Student: The target is a TIGR01244 family sulfur transferase: MILKKVELDTNFHVGTQAELSDIEALKAAGFEMIINNRPDGEVDGQPTSGEIAAAAEAAGLDYAHVPITHGISPSDVKAEIEALEKAGARKTYAFCRSGTRSTMLWALAHHEQGRDIDELRAKAEAAGYSLTPINHLL

The starting binder is a nanobody: QLQLVESGGGLVQAGGSMRLSCAASGSISGLSVGWHRQAPGKQRELVAAIFDDITFYDDSVKGRFTISRDNTKNTVYLQMNSLKVEDTAVYYCARDPEKGVTQYYWGQGTQVTVSS

Modelled complex:
Amino acid sequence: MILKKVELDTNFHVGTQAELSDIEALKAAGFEMIINNRPDGEVDGQPTSGEIAAAAEAAGLDYAHVPITHGISPSDVKAEIEALEKAGARKTYAFCRSGTRSTMLWALAHHEQGRDIDELRAKAEAAGYSLTPINHLL
Amino acid sequence: QLQLVESGGGLVQAGGSMRLSCAASGSISGLSVGWHRQAPGKQRELVAAIFDDITFYDDSVKGRFTISRDNTKNTVYLQMNSLKVEDTAVYYCARDPEKGVTQYYWGQGTQVTVSS
């Protein structure tokens, strides 16, 4: 299956589930960090966080697991901030099932750190994602 | 303006359960609806929110509270389990602001009192 990814921000792409076979291609495309926002066990055949972490390590990418289980919470936002800090300026791929949770966490993390809300909405919309679900938090 | 009316509050012992209802005067499809609460002497805080199947929970309630919606009844529910004394507050239901509006509209709310 072809990985569907889109640039959301400078050096930051979001999209669909990375399969184990996608990890080397991500490295070859210049990615250096993976943020997995998907909980283990959402569907049969889903690569586990541990399997993706091992594949990332083998290919020379860094990895963080910030799963969104049963909704988003402030602790999830804090964990996303830590993952973004770990990534730094490195080219990063963040994923969940479709990229929606990854985009929302990215927006909440940057909003918490004082980034302009209008900029965040514009970038999300340009990437094909709506921030309407998190309006209560912005 | 869509009207949202809270109900279902009352007195409950710690460890107990209670379900709040938020009845809308019209369709809630495509709207983000949130439960907020205000304890005495504190600022109102978002407790949980729902947009379609996407939910948010404050850390203090995640795992204990469940927000859900029934579009056929234009109603949003807050199921509150394992209640604690610190959950005591007036609970308010509000939709996300309309385009160009930055403030929520608040009703009278429904009182939840958790006794030890």

Where do they meet?

Tutor: The nanobody covers two target stretches, T69 to D76 and T132 to L137. Binder T55 and Y57 pair backbones with target I72, while binder S32, G34, L46, A49 and Y104 surround target H136. Numbering runs sequentially along each chain, not by an antibody scheme. All structures and changes in binding here are computed, not measured.

Student: Is the nanobody predicted to bind better with I54F?

Tutor: No, far worse. In CDR2, I54 rests against target M104 and P133, and the mutant has no reliable docking position. A rigid aromatic ring may be too bulky there.

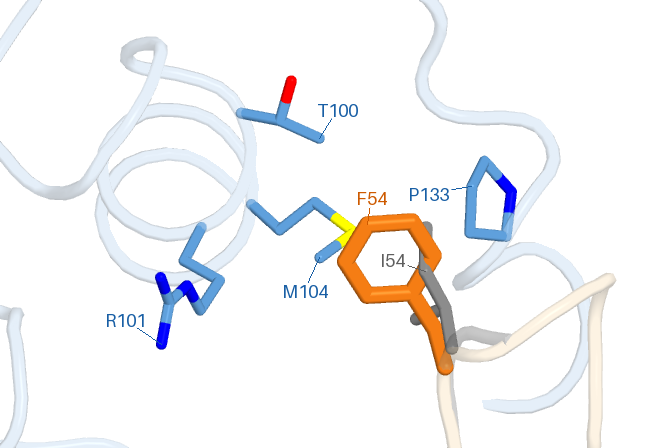
I54F, with the old side chain gray, the new one orange, and target T100, R101, M104 and P133 blue. These views use one predicted model apiece and draw its polar contacts as dashes; the discussion ignores those that don't recur across predictions.

Student: How does V33D change the expected affinity?

Tutor: It probably raises it, and this mutant becomes the current lead. Either residue at this CDR1 position only grazes target H136. Elsewhere, binder Y104 shifts its hydrogen bond to that histidine's backbone, and binder I54 leaves target M104. These contacts do not clearly explain the gain.

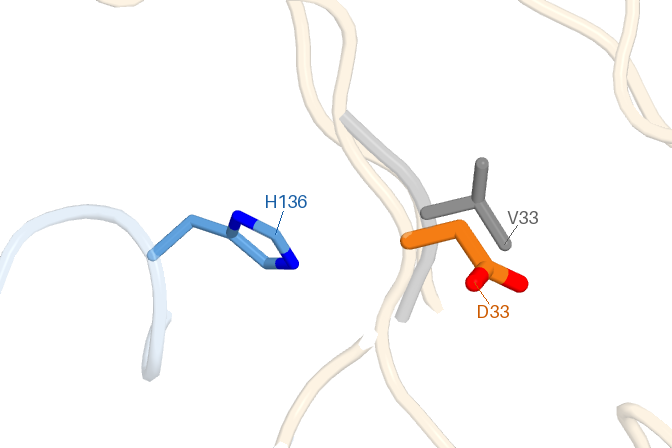
V33D beside target H136.

Student: Is predicted binding lower or higher after V101P?

Tutor: Much lower, with no dependable model of the complex. V101 in CDR3 makes no consistent target contact, so the cause may be indirect, with proline restricting the loop's shape.

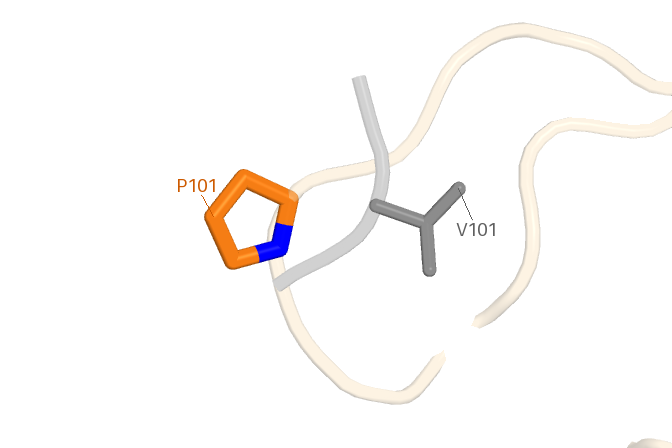
V101P laid onto the earlier design's pose, with no target residue close enough to draw.

Student: What is the computed impact of F56L+D96G on binding strength?

Tutor: It decreases sharply. F56 in CDR2 lies against target I72, S73, P74 and L137, and D96 in CDR3 hydrogen-bonds to target N135. The mutant cannot be placed with confidence. Glycine removes that bonding side chain and may loosen the loop, but either substitution could be responsible.

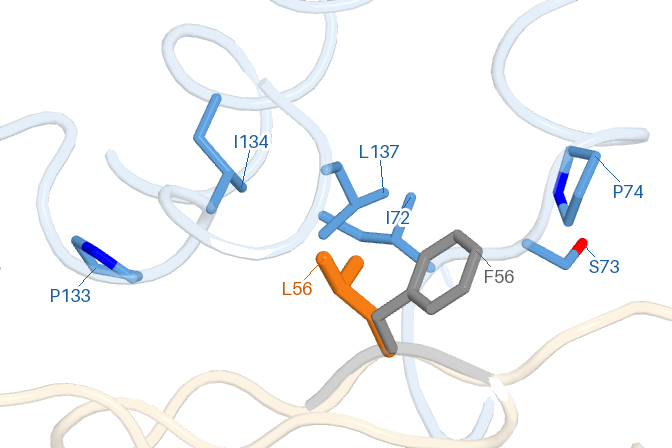
F56L laid onto the earlier pose, near target I72, P74 and L137.

Student: What would you anticipate from A49Q?

Tutor: A large decline in predicted binding. The methyl group of A49 in CDR2 sits against target H136, and with glutamine no convincing complex emerges. There is probably too little room for a longer side chain.

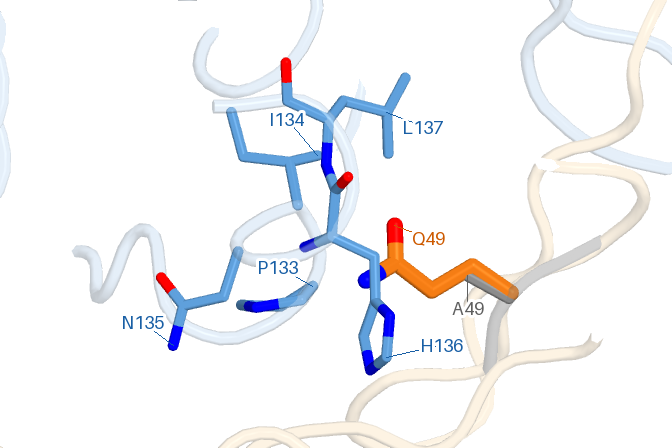
A49Q laid onto the earlier pose, beside target P133 through L137.

Student: Does the modelled binding improve with F51H?

Tutor: Yes, and F51H joins V33D in the current lead. Both rings at this CDR2 position contact target T132 and P133, while binder K62 stops touching target H70. A smaller, more polar ring may suit the threonine's surroundings, though the contacts do not settle it.

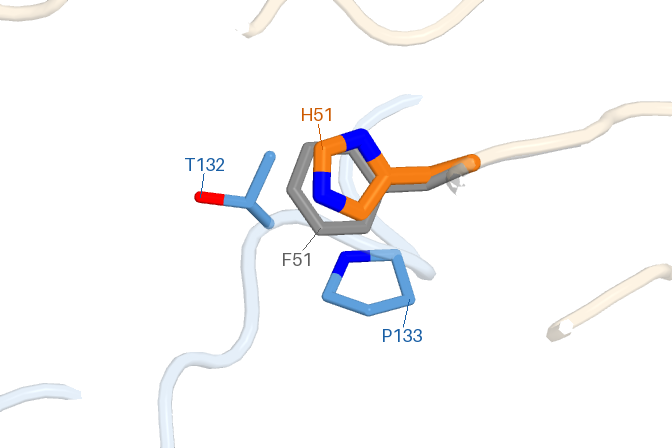
F51H against target T132 and P133.

Student: What does A94L+Y104W do to predicted affinity?

Tutor: It lowers it greatly. In CDR3, A94 just brushes target H136, while Y104 leans on it and hydrogen-bonds to the backbone of target N135 and H136. Neither replacement keeps a stable contact, and binder S32, G34 and H36 lose their hydrogen bonds to that histidine, although binder I54 regains target M104. Added bulk from either substitution may distort the histidine's pocket.

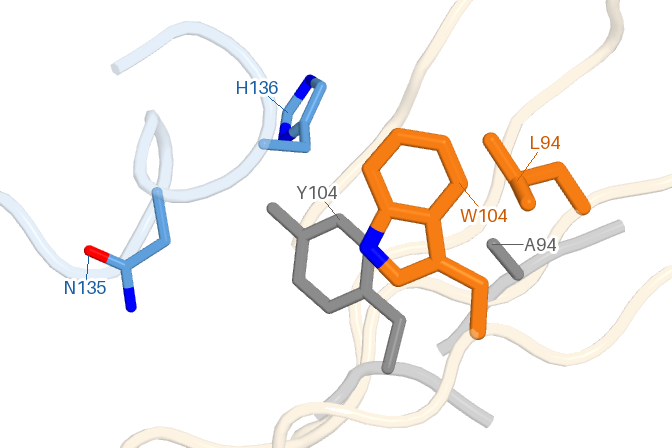
A94L+Y104W near target N135 and H136.

Student: Is binding expected to be lower or higher after Y57F+G100K?

Tutor: Neither; it is essentially the same, so the current lead stays. F57 in CDR2 keeps the backbone pairing with target I72 and the contact with H70, though not G71, suggesting the hydroxyl is dispensable. Position 100 in CDR3 has no lasting target contact either way. Binder K62 picks up target S73, and binder Y104 loses its bond to the target H136 backbone.

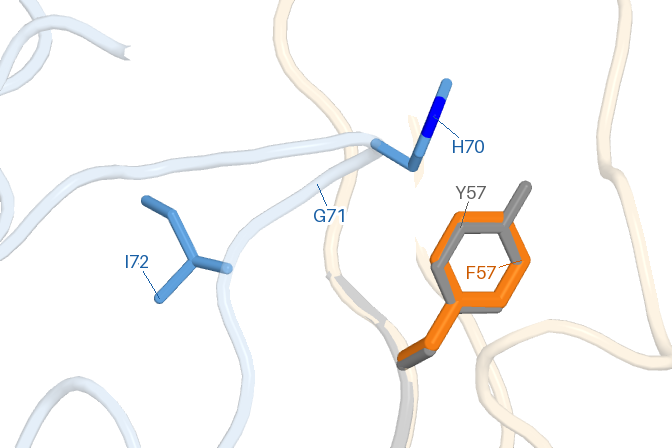
Y57F beside target H70, G71 and I72.

Student: What impact does A49E+Y57R have on modelled binding strength?

Tutor: It drops steeply, leaving no trustworthy pose. Glutamate puts bulk and charge where alanine meets target H136, and arginine replaces the ring lying on target H70 and G71. A49Q makes crowding at 49 plausible, but the two effects are not separated.

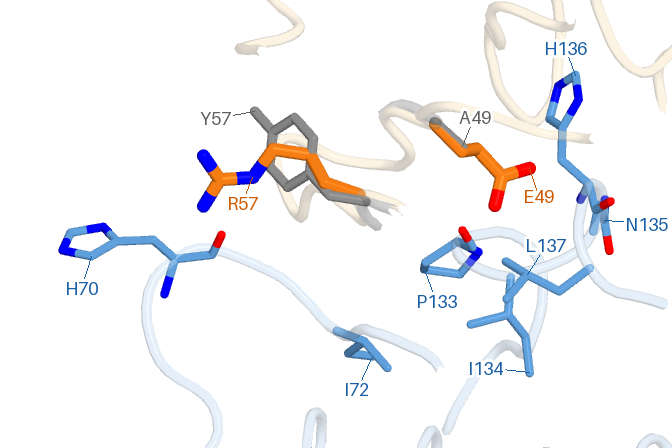
A49E+Y57R laid onto the earlier pose, near target H70, I72 and H136.

Student: What would you expect from V101P, now that the current lead has H51?

Tutor: A decline in predicted binding. Neither valine nor proline engages the target consistently, so the contacts offer no explanation.

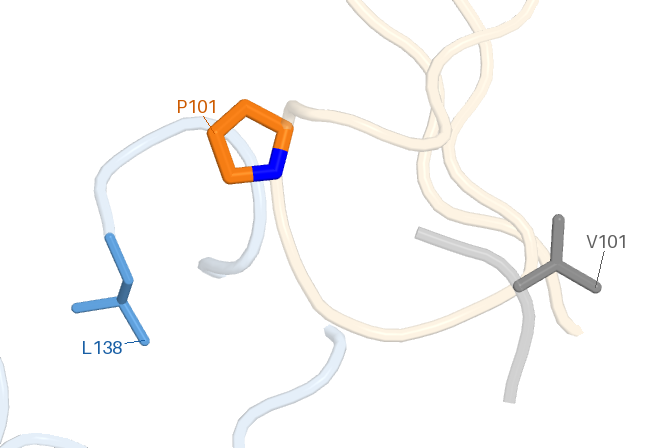
V101P near target L138, with the old binder laid onto the new pose.

Student: Is the nanobody expected to bind better with F56Q?

Tutor: No, far worse, and its placement becomes uncertain. Polar glutamine is probably a poor substitute for the ring covering the hydrophobic target residues I72, P74 and L137.

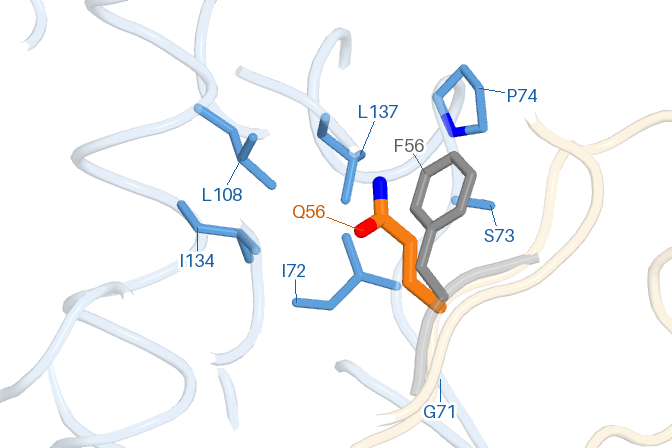
F56Q laid onto the earlier pose, near target I72, P74, I134 and L137.

Student: How does F56L+Y57F change the computed affinity?

Tutor: It probably raises it, and both substitutions enter the current lead. L56 keeps target I72 and L137 and trades S73 and P74 for I134, so its branched side chain may fit this aliphatic patch better. F57 retains tyrosine's contacts with target H70, G71 and I72. Neither is tested alone, but leucine's acceptability here points suspicion at D96G in the earlier pair.

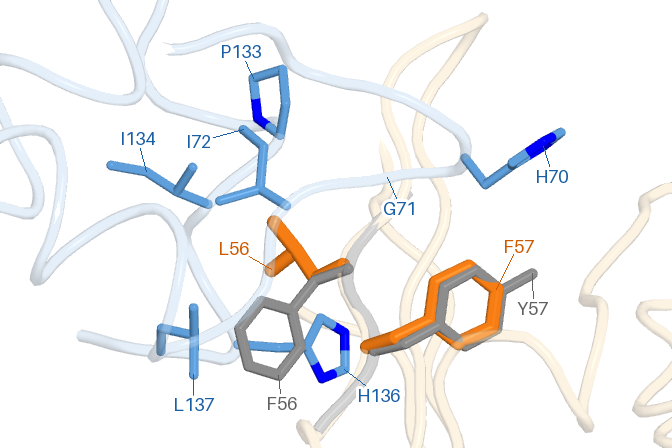
F56L+Y57F with target H70, G71, I72, I134 and L137.

Student: Does predicted binding go down or up after A49S?

Tutor: Far down, with no well-defined complex. Serine adds only a hydroxyl to the methyl that touches target H136. That spot seems intolerant of extra size, polarity or both.

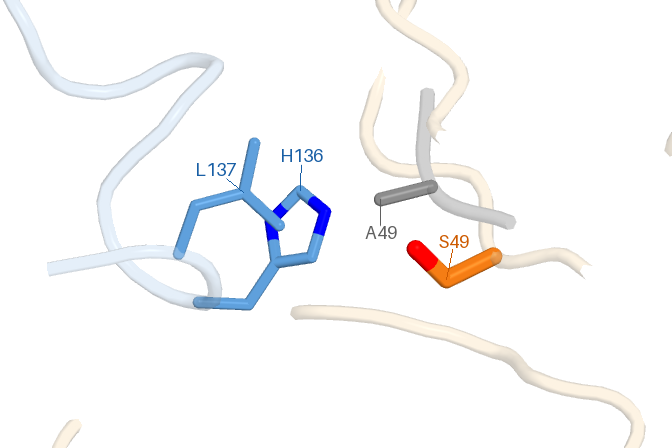
A49S beside target H136 and L137.

Student: With L56 and F57 in place, how does V101P affect modelled binding strength?

Tutor: It decreases. Again, neither residue holds a target contact. Losses in three backgrounds suggest that CDR3 needs a backbone shape or amide hydrogen that proline cannot supply.

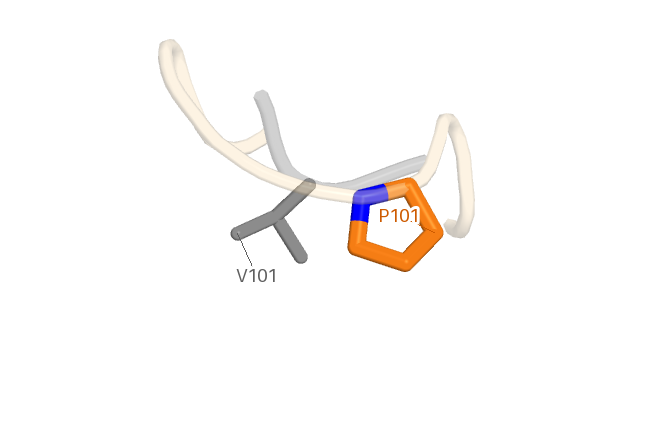
V101P, with no target residue near enough to draw.

Student: What outcome would you anticipate for D33V+K99R?

Tutor: A large predicted decline, with no reliable pose. D33 only skims target H136, and K99 in CDR3 has no regular target partner, so the contacts leave this unexplained. It fits the earlier preference for aspartate at 33, but arginine may contribute despite keeping the charge.

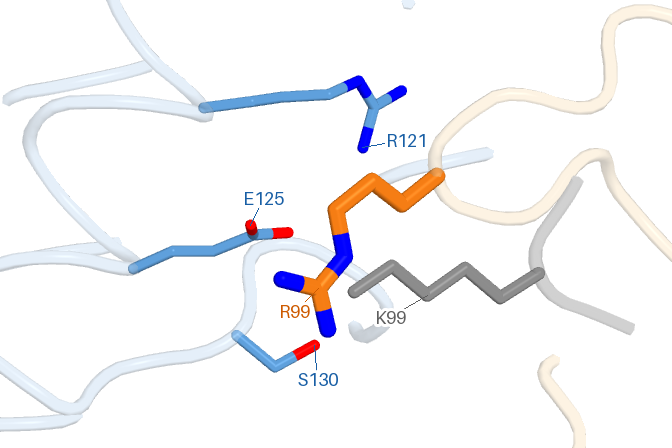
K99R laid onto the earlier pose, with target R121, E125 and S130.

Student: Does L56F+D96L give better predicted binding?

Tutor: No, worse. F56 regains target S73 and P74 but gives up I134. L96 still touches target N135, but its side chain cannot hydrogen-bond. Binder H36 and Y104 also lose bonds to target H136 and the N135 backbone, respectively, and binder I54 leaves target T100. The thinner polar network may matter, as may the packing at 56.

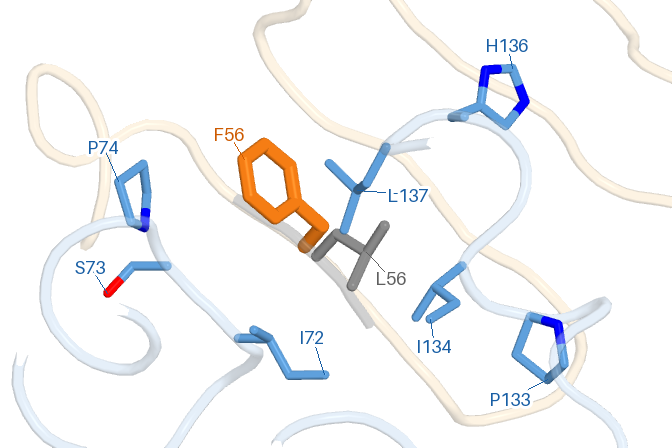
L56F among target I72, S73, P74, I134 and L137.

Student: How is G34R+D53E expected to change affinity?

Tutor: It probably lowers it a great deal, and no credible docking remains. G34 in CDR1 bonds through its backbone to target H136, where arginine could crowd the approach. D53 in CDR2 has only a glancing contact with target R97. Lengthening it seems the milder change, but neither is isolated.

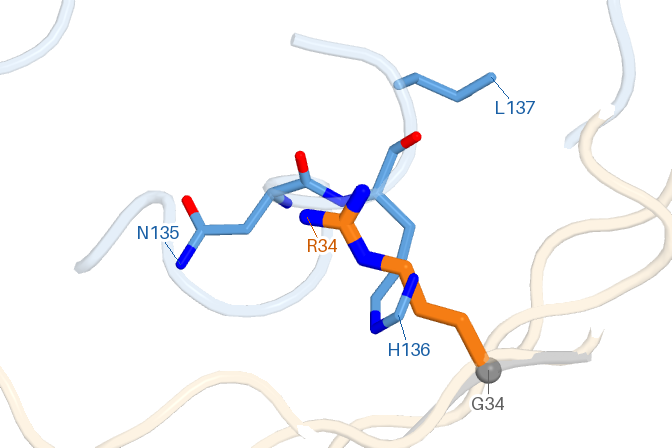
G34R laid onto the earlier pose, near target N135, H136 and L137.

Student: Which design comes out best overall?

Tutor: The one carrying V33D+F51H+F56L+Y57F. It is predicted to bind far better than the start, with a confidently modelled interface: QLQLVESGGGLVQAGGSMRLSCAASGSISGLSDGWHRQAPGKQRELVAAIHDDITLFDDSVKGRFTISRDNTKNTVYLQMNSLKVEDTAVYYCARDPEKGVTQYYWGQGTQVTVSS

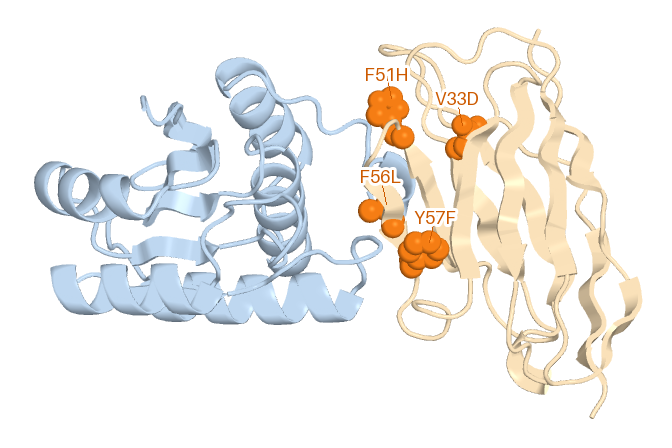
The final complex, with the target pale blue, the binder pale orange and the side chains that differ from the start as orange spheres.

Student: What does this target want from a binder?

Tutor: The predictions favor a close enclosure of target H136, with hydrogen bonds from binder S32, G34, H36 and Y104 and packing from L46 and a small A49. Next to it, binder D96 offers a carboxylate to target N135. Binder H51 and I54 cover target P133, and aspartate is preferred at binder position 33, for unclear reasons.

They also favor a hydrophobic residue at binder position 56, with leucine bridging target I72, I134 and L137 in the best design. Binder T55 and an aromatic residue at 57 pair backbones with target I72. From the framework, D59 hydrogen-bonds to target S73 and S75, and K62 forms a salt bridge with target D76.

In the binder, the predictions argue against larger or polar residues at 49, phenylalanine at 54, glutamine at 56 and proline at 101. Added bulk at 34, 94 or 104 and loss of the aspartate at 96 also look unfavorable, though that evidence comes only from paired substitutions.